# Substitutions in a minibinder against very short patch repair endonuclease

The target is very short patch repair endonuclease from Actinomycetes.

Target sequence: MARARRADTAPELALRRILHAHRLRYRVGYPVPGAPRRSIDIAFTRARLAIFIDGCYWHGCPQHSTAPKNNAGWWQDKFAANAARDADTNRLLVEKGWTVMRVWEHENPDTVASRVLAALHG

Starting binder: NEEVFEIRFSPEEVYRVVLKQSKDDPGMWYLYIYDNDGGLVLIARKEKRSLEEIISREQELAREAQQ

Modelled complex:
């Protein structure tokens, strides 16, 4: 398995601590409606807000994977496959009234939490 | 219809916002927010007013970030 479990990564735990400090209630690893083998990293089910925390290594983060090796077509194919799967997941959720937020694991969790709060009230 | 603009938190943190009317249901719109590198940050499908409220709150965060 090329990435850590979707729950309990250090960036995810940092964000969850801040959300907890704001008295927010959410679900972890909540199944995607229509694709139950996929899960939402952090789900606000009443507000229908889905947060995915994208690992920099496997999702082609510009800051941490700015140069897939020229002869590494495998990495290009992997990034494209992840992007296609993410787009399909986004579509399934959006069609059911969810707002989808995608964040990089390297992002400042205080900033991310502020955006979560802004999206919850929209 | 389509509206495109930016929300700037700092010279290094700029988001591109696309607000696009659904062709199948004119009362529904799509909101797409992209980071500097073209990565999708947020997507939603709601009535335009609801999406405008999300945008407004993001704009307020950006103003606060510049203080």

All structures and outcomes here are computed, with each effect reflecting a score for a predicted interface and none confirmed by experiment.

## Round 1: serine in place of Leu42, leucine in place of Arg57

Q: Binder Leu42 rests on target Thr99 and Met101. Binder Arg57 contacts target Ala118 and His121, hydrogen-bonding to the latter's backbone. How does replacing both fare?

A: The variant scores far below its parent, the best design so far, and has no reliable pose. Lost nonpolar contact at position 42 may contribute, but neither substitution is isolated.

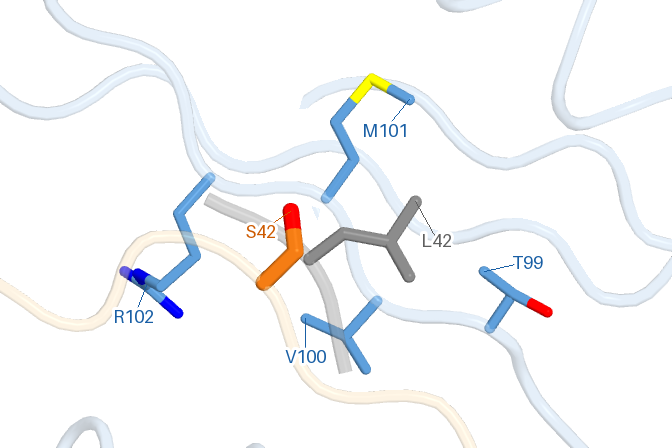
Serine (orange) in place of Leu42 (gray), overlaid on the parent's pose, with target Thr99 to Arg102 in blue. In every panel, a dashed line is a polar contact in that particular model; the text counts only contacts that most of the models share.

## Round 2: alanine in place of both Ile43 and Arg57

Q: Binder Ile43 touches target Asn90, Val94 and Val100, pairing backbones with Val100, while Arg57 meets target Ala118 and His121. What happens when both are shortened?

A: The result is far inferior by the score. The binder cannot be placed with confidence, leaving the cause unclear.

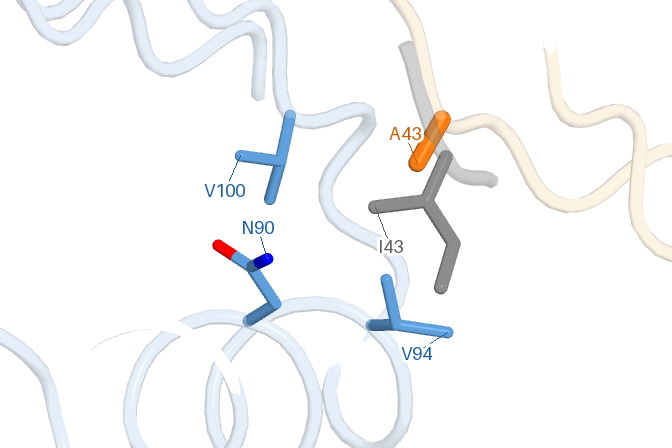
Alanine in place of Ile43, overlaid on the parent's pose beside target Asn90, Val94 and Val100.

## Round 3: tryptophan in place of Ile43

Q: How does a larger residue fare where binder Ile43 meets target Asn90, Val94 and Val100?

A: It scores far below the parent. No dependable pose emerges, perhaps because the bulky ring keeps the paired strands apart.

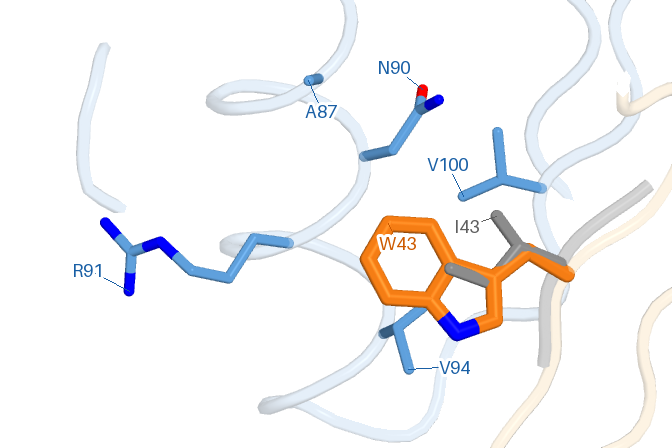
Tryptophan in place of Ile43, near target Asn90, Arg91, Val94 and Val100.

## Round 4: alanine in place of Ile43, arginine in place of Glu53

Q: Binder Ile43 sits against target Asn90, Val94 and Val100, and Glu53, on the binder's helix, grazes target His121 and Gly122. What does this combination do?

A: It is superior by the score and becomes the parent. Ala43 keeps only the backbone bond to Val100, and Arg53 brushes Gly122. Binder Tyr30 gains packing and a hydrogen bond with target Glu95, and binder Leu40 reaches target Asn90. A smaller residue may let its neighbors settle closer, although credit cannot be divided between the substitutions.

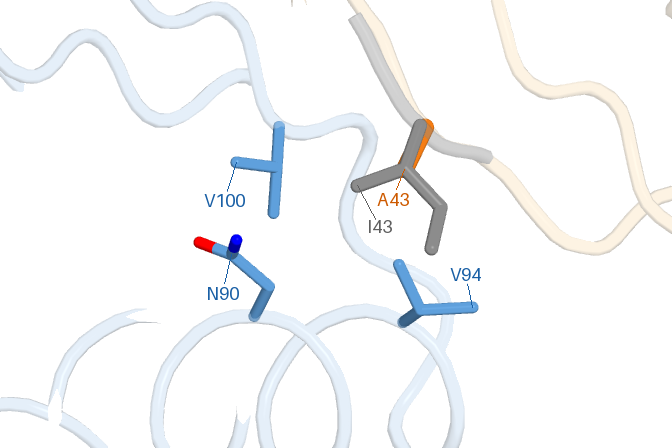
Alanine in place of Ile43, with target Asn90, Val94 and Val100.

## Round 5: serine in place of Gly39

Q: Gly39, in a binder loop, has no consistent target contact. Does adding a side chain matter?

A: Serine is predicted to be beneficial and is carried forward. It lightly touches target Trp104 and may also restrain the loop, being less flexible than glycine.

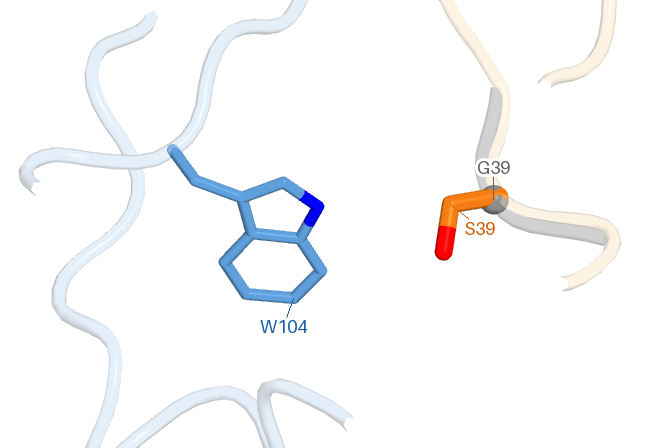
Serine in place of Gly39, beside target Trp104.

## Round 6: alanine in place of Arg57

Q: Binder Arg57 now leans on target Ala118. What follows from trimming it?

A: The variant scores about level with the parent, which stays. Alanine still reaches Ala118, so the long side chain seems dispensable here. Alanines at 43 and 57 scored poorly together in round 2, suggesting that their effect depends on the surrounding sequence.

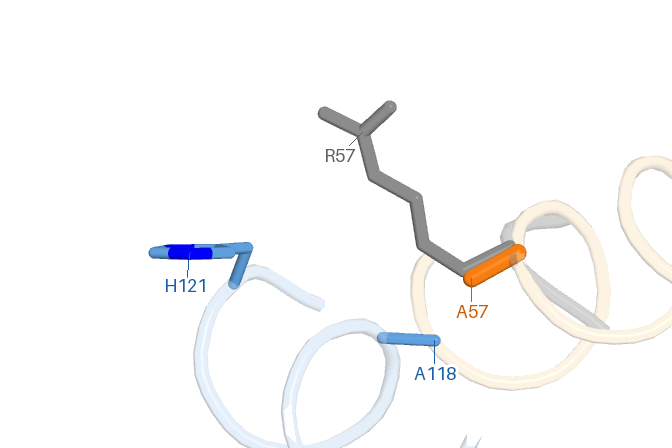
Alanine in place of Arg57, with target Ala118 and His121.

## Round 7: leucine in place of Glu58

Q: Glu58, on the binder's helix, forms a salt bridge with target Arg115. How does a nonpolar residue compare?

A: Leucine scores above the parent and is kept. It lies against target Ala118, and binder Ile54 gains target Ala119, although binder Leu61 loses Arg115. Covering these alanines probably outweighs a salt bridge that competes with water.

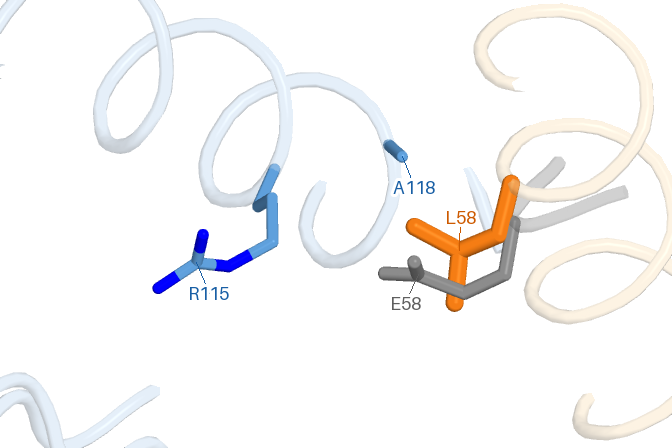
Leucine in place of Glu58, with target Arg115 and Ala118.

## Round 8: serine in place of Arg53

Q: Binder Arg53 rests against target Gly122. What does a small, uncharged residue do there?

A: The substitution is predicted to be neutral, and Arg53 stays. Serine retains the contact, suggesting that positive charge is unnecessary.

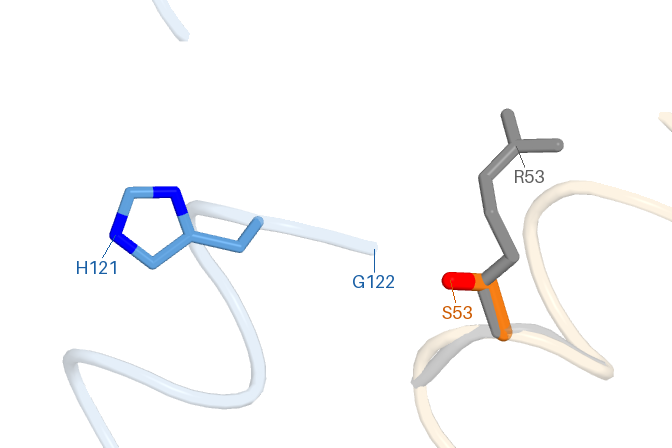
Serine in place of Arg53, near target His121 and Gly122.

## Round 9: tyrosine in place of Leu42

Q: Binder Leu42 contacts target Thr99. How does an aromatic ring fare?

A: Tyrosine is far inferior by the score, with no trustworthy pose. Its rigid ring and hydroxyl may fit poorly in a space that suits leucine.

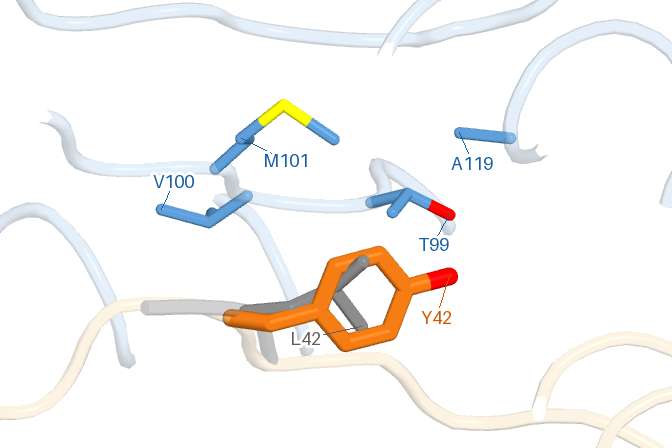
Tyrosine in place of Leu42, with target Thr99, Val100, Met101 and Ala119.

## Round 10: asparagine in place of Ala43

Q: Binder Ala43 hydrogen-bonds to target Val100, backbone to backbone. What does an amide side chain do?

A: It is predicted to be strongly deleterious, and the binder's placement becomes uncertain. A larger, polar group may be hard to bury beside target Val94 and Val100.

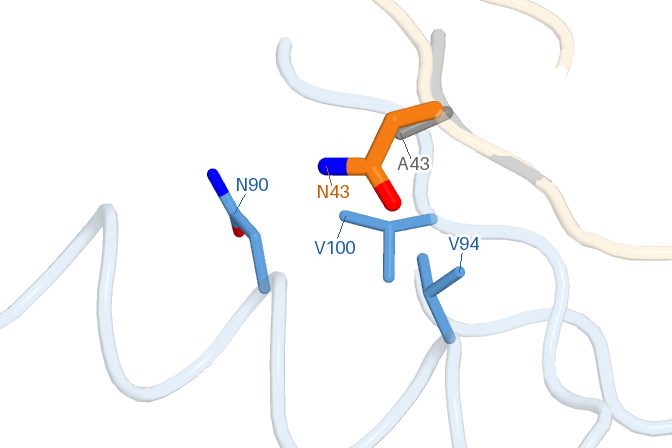
Asparagine in place of Ala43, overlaid on the parent's pose near target Asn90, Val94 and Val100.

## Round 11: isoleucine in place of Val41

Q: Binder Val41 pairs its backbone with target Arg102. Does an extra carbon matter?

A: The score is essentially unchanged, so valine remains. Isoleucine keeps the pairing and adds contact with target Arg115; the backbone bond is probably the main contribution.

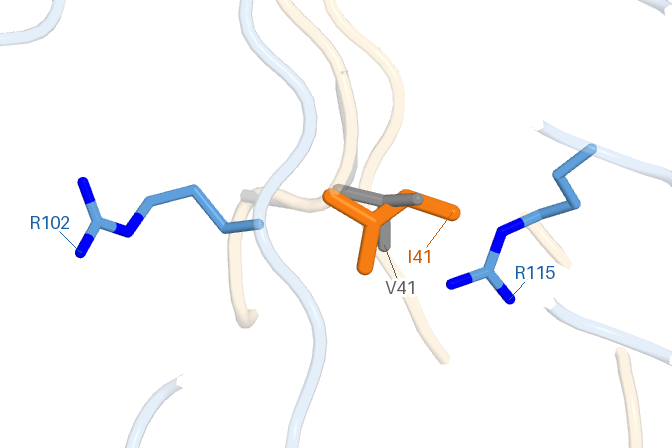
Isoleucine in place of Val41, with target Arg102 and Arg115.

## Round 12: methionine in place of Lys46

Q: Binder Lys46 only skims target Ala47, Gly97 and Thr99. What happens without its charge?

A: The variant scores far below the parent and lacks a reliable pose. Lysine's faint contacts do not explain so large an effect.

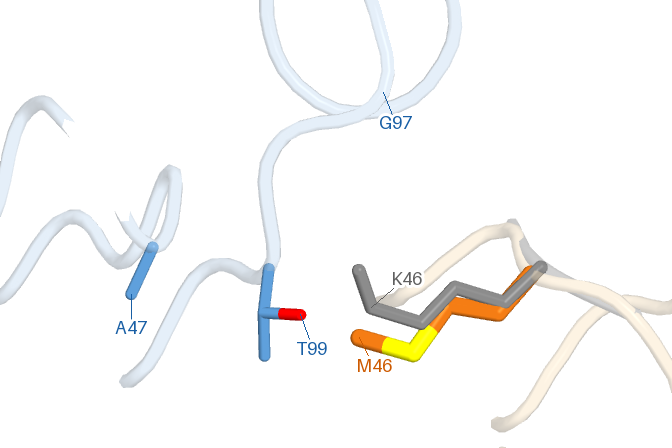
Methionine in place of Lys46, overlaid on the parent's pose near target Ala47, Gly97 and Thr99.

## Round 13: asparagine in place of Ile54

Q: Binder Ile54 covers target Ala119 and Gly122. How does a polar residue of similar size compare?

A: By the score, it is far inferior. Asn54 retains only Gly122, while binder Arg53, Leu58 and Leu61 lose target Gly122, Ala118 and Ser114, respectively. Isoleucine appears to be a nonpolar anchor for the whole helix.

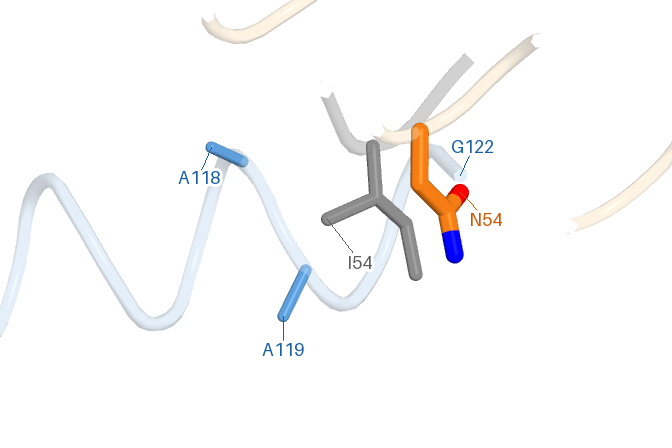
Asparagine in place of Ile54, with target Ala118, Ala119 and Gly122.

## Round 14: leucine in place of Ala44

Q: Ala44, on the binder's pairing strand, sits against target Thr99. What does enlarging it do?

A: Leucine is predicted to be highly deleterious. No clear pose results, possibly because there is room for little beyond a methyl group.

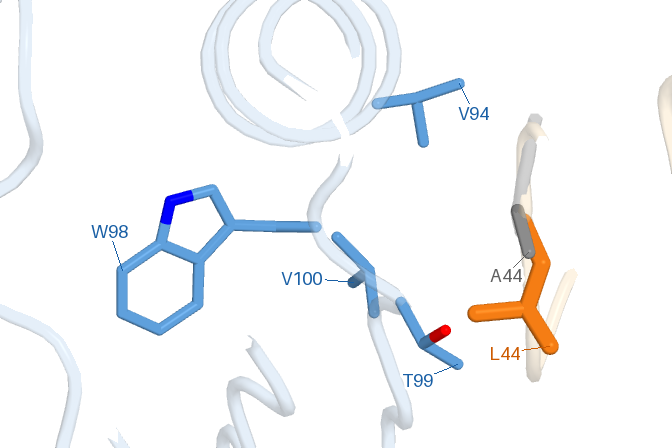
Leucine in place of Ala44, overlaid on the parent's pose beside target Val94, Trp98, Thr99 and Val100.

## Round 15: threonine in place of Asn36, glutamine in place of Ala43

Q: Binder loop residue Asn36 makes no lasting target contact, and Ala43 pairs with target Val100. How do these substitutions fare together?

A: They score far below the parent. Thr36 stays disengaged, while Gln43 keeps the pairing and touches target Val94. Binder Lys46 gains a hydrogen bond to target Gly97's backbone, but binder Arg45 loses its salt bridge with target Glu95. Glutamine may shift the strand, though its effect is not isolated.

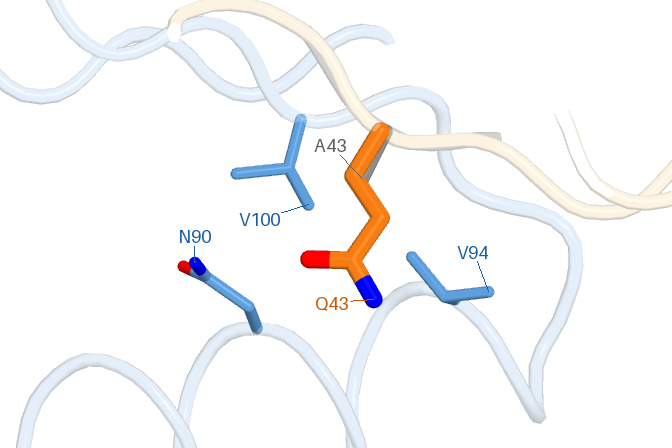
Glutamine in place of Ala43, with target Asn90, Val94 and Val100.

## Round 16: leucine in place of Ala43

Q: Binder Ala43 offers only its backbone bond to target Val100. What does nonpolar bulk change?

A: Leucine is inferior by the score. It keeps that bond and reaches target Asn90 and Val94, and binder Leu42 gains target Met101. However, target Glu95 loses its polar bonds to binder Tyr30 and Arg45, and binder Arg53 leaves target Gly122. Local packing seems to come at the expense of the wider fit.

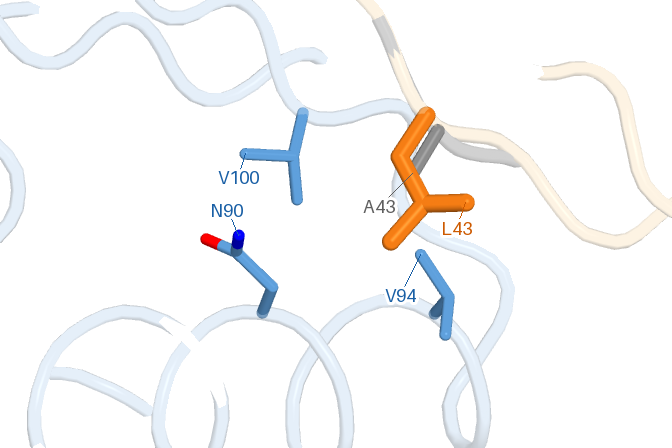
Leucine in place of Ala43, beside target Asn90, Val94 and Val100.

## Round 17: arginine in place of Glu13, tryptophan in place of Asp35

Q: Binder strand residue Glu13 grazes target Thr111, and loop residue Asp35 grazes target Trp104. What follows from replacing both acids?

A: The pair scores above the parent and is adopted. Arg13 still brushes Thr111, and Trp35 lightly meets target Trp104, Glu107 and Arg115. Binder Leu40 and Val41 gain packing with target Arg102 and Arg115, respectively, while binder Arg45 loses target Val94. The benefit may come from this resettling and cannot be assigned to either substitution alone.

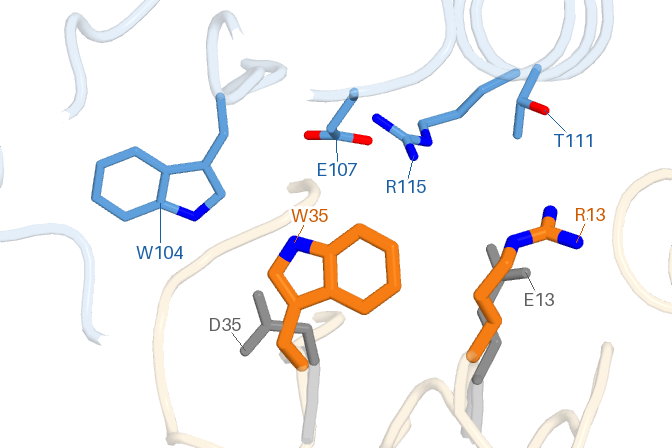
Arginine in place of Glu13 and tryptophan in place of Asp35, with target Trp104, Glu107, Thr111 and Arg115.

## What the predictions favor

The best design is the round 17 variant, which scores far above the start and has a confidently predicted interface. It carries Arg13, Trp35, Ser39, Ala43, Arg53 and Leu58.

Final binder: NEEVFEIRFSPERVYRVVLKQSKDDPGMWYLYIYWNDGSLVLAARKEKRSLERIISRLQELAREAQQ

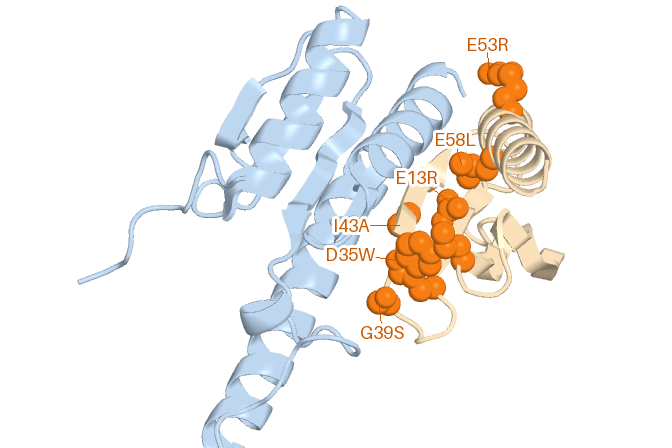
The final complex, with the target pale blue, the binder pale orange and side chains that differ from the start as orange spheres.

The predictions favor a binder strand whose positions 41 and 43 pair backbones with target Arg102 and Val100. Valine or isoleucine suits 41, alanine suits 43, and binder Leu42 and Ala44 fit against target Thr99.

On the binder's helix, they favor nonpolar Ile54 and Leu58 over target Ala119 and Ala118, with Leu61 against target Ser114. Positions 53 and 57 each tolerate a small residue in the parents where they are changed alone. Around this core, binder Tyr15, Tyr30 and Ser39 make modelled hydrogen bonds to target Arg115, Glu95 and Trp104, respectively.

The predictions disfavor enlarging the binder's Ala43 or Ala44, and placing tyrosine at 42, methionine at 46 or asparagine at 54. Above all, they favor side chains that let the strand and helix sit against the target together.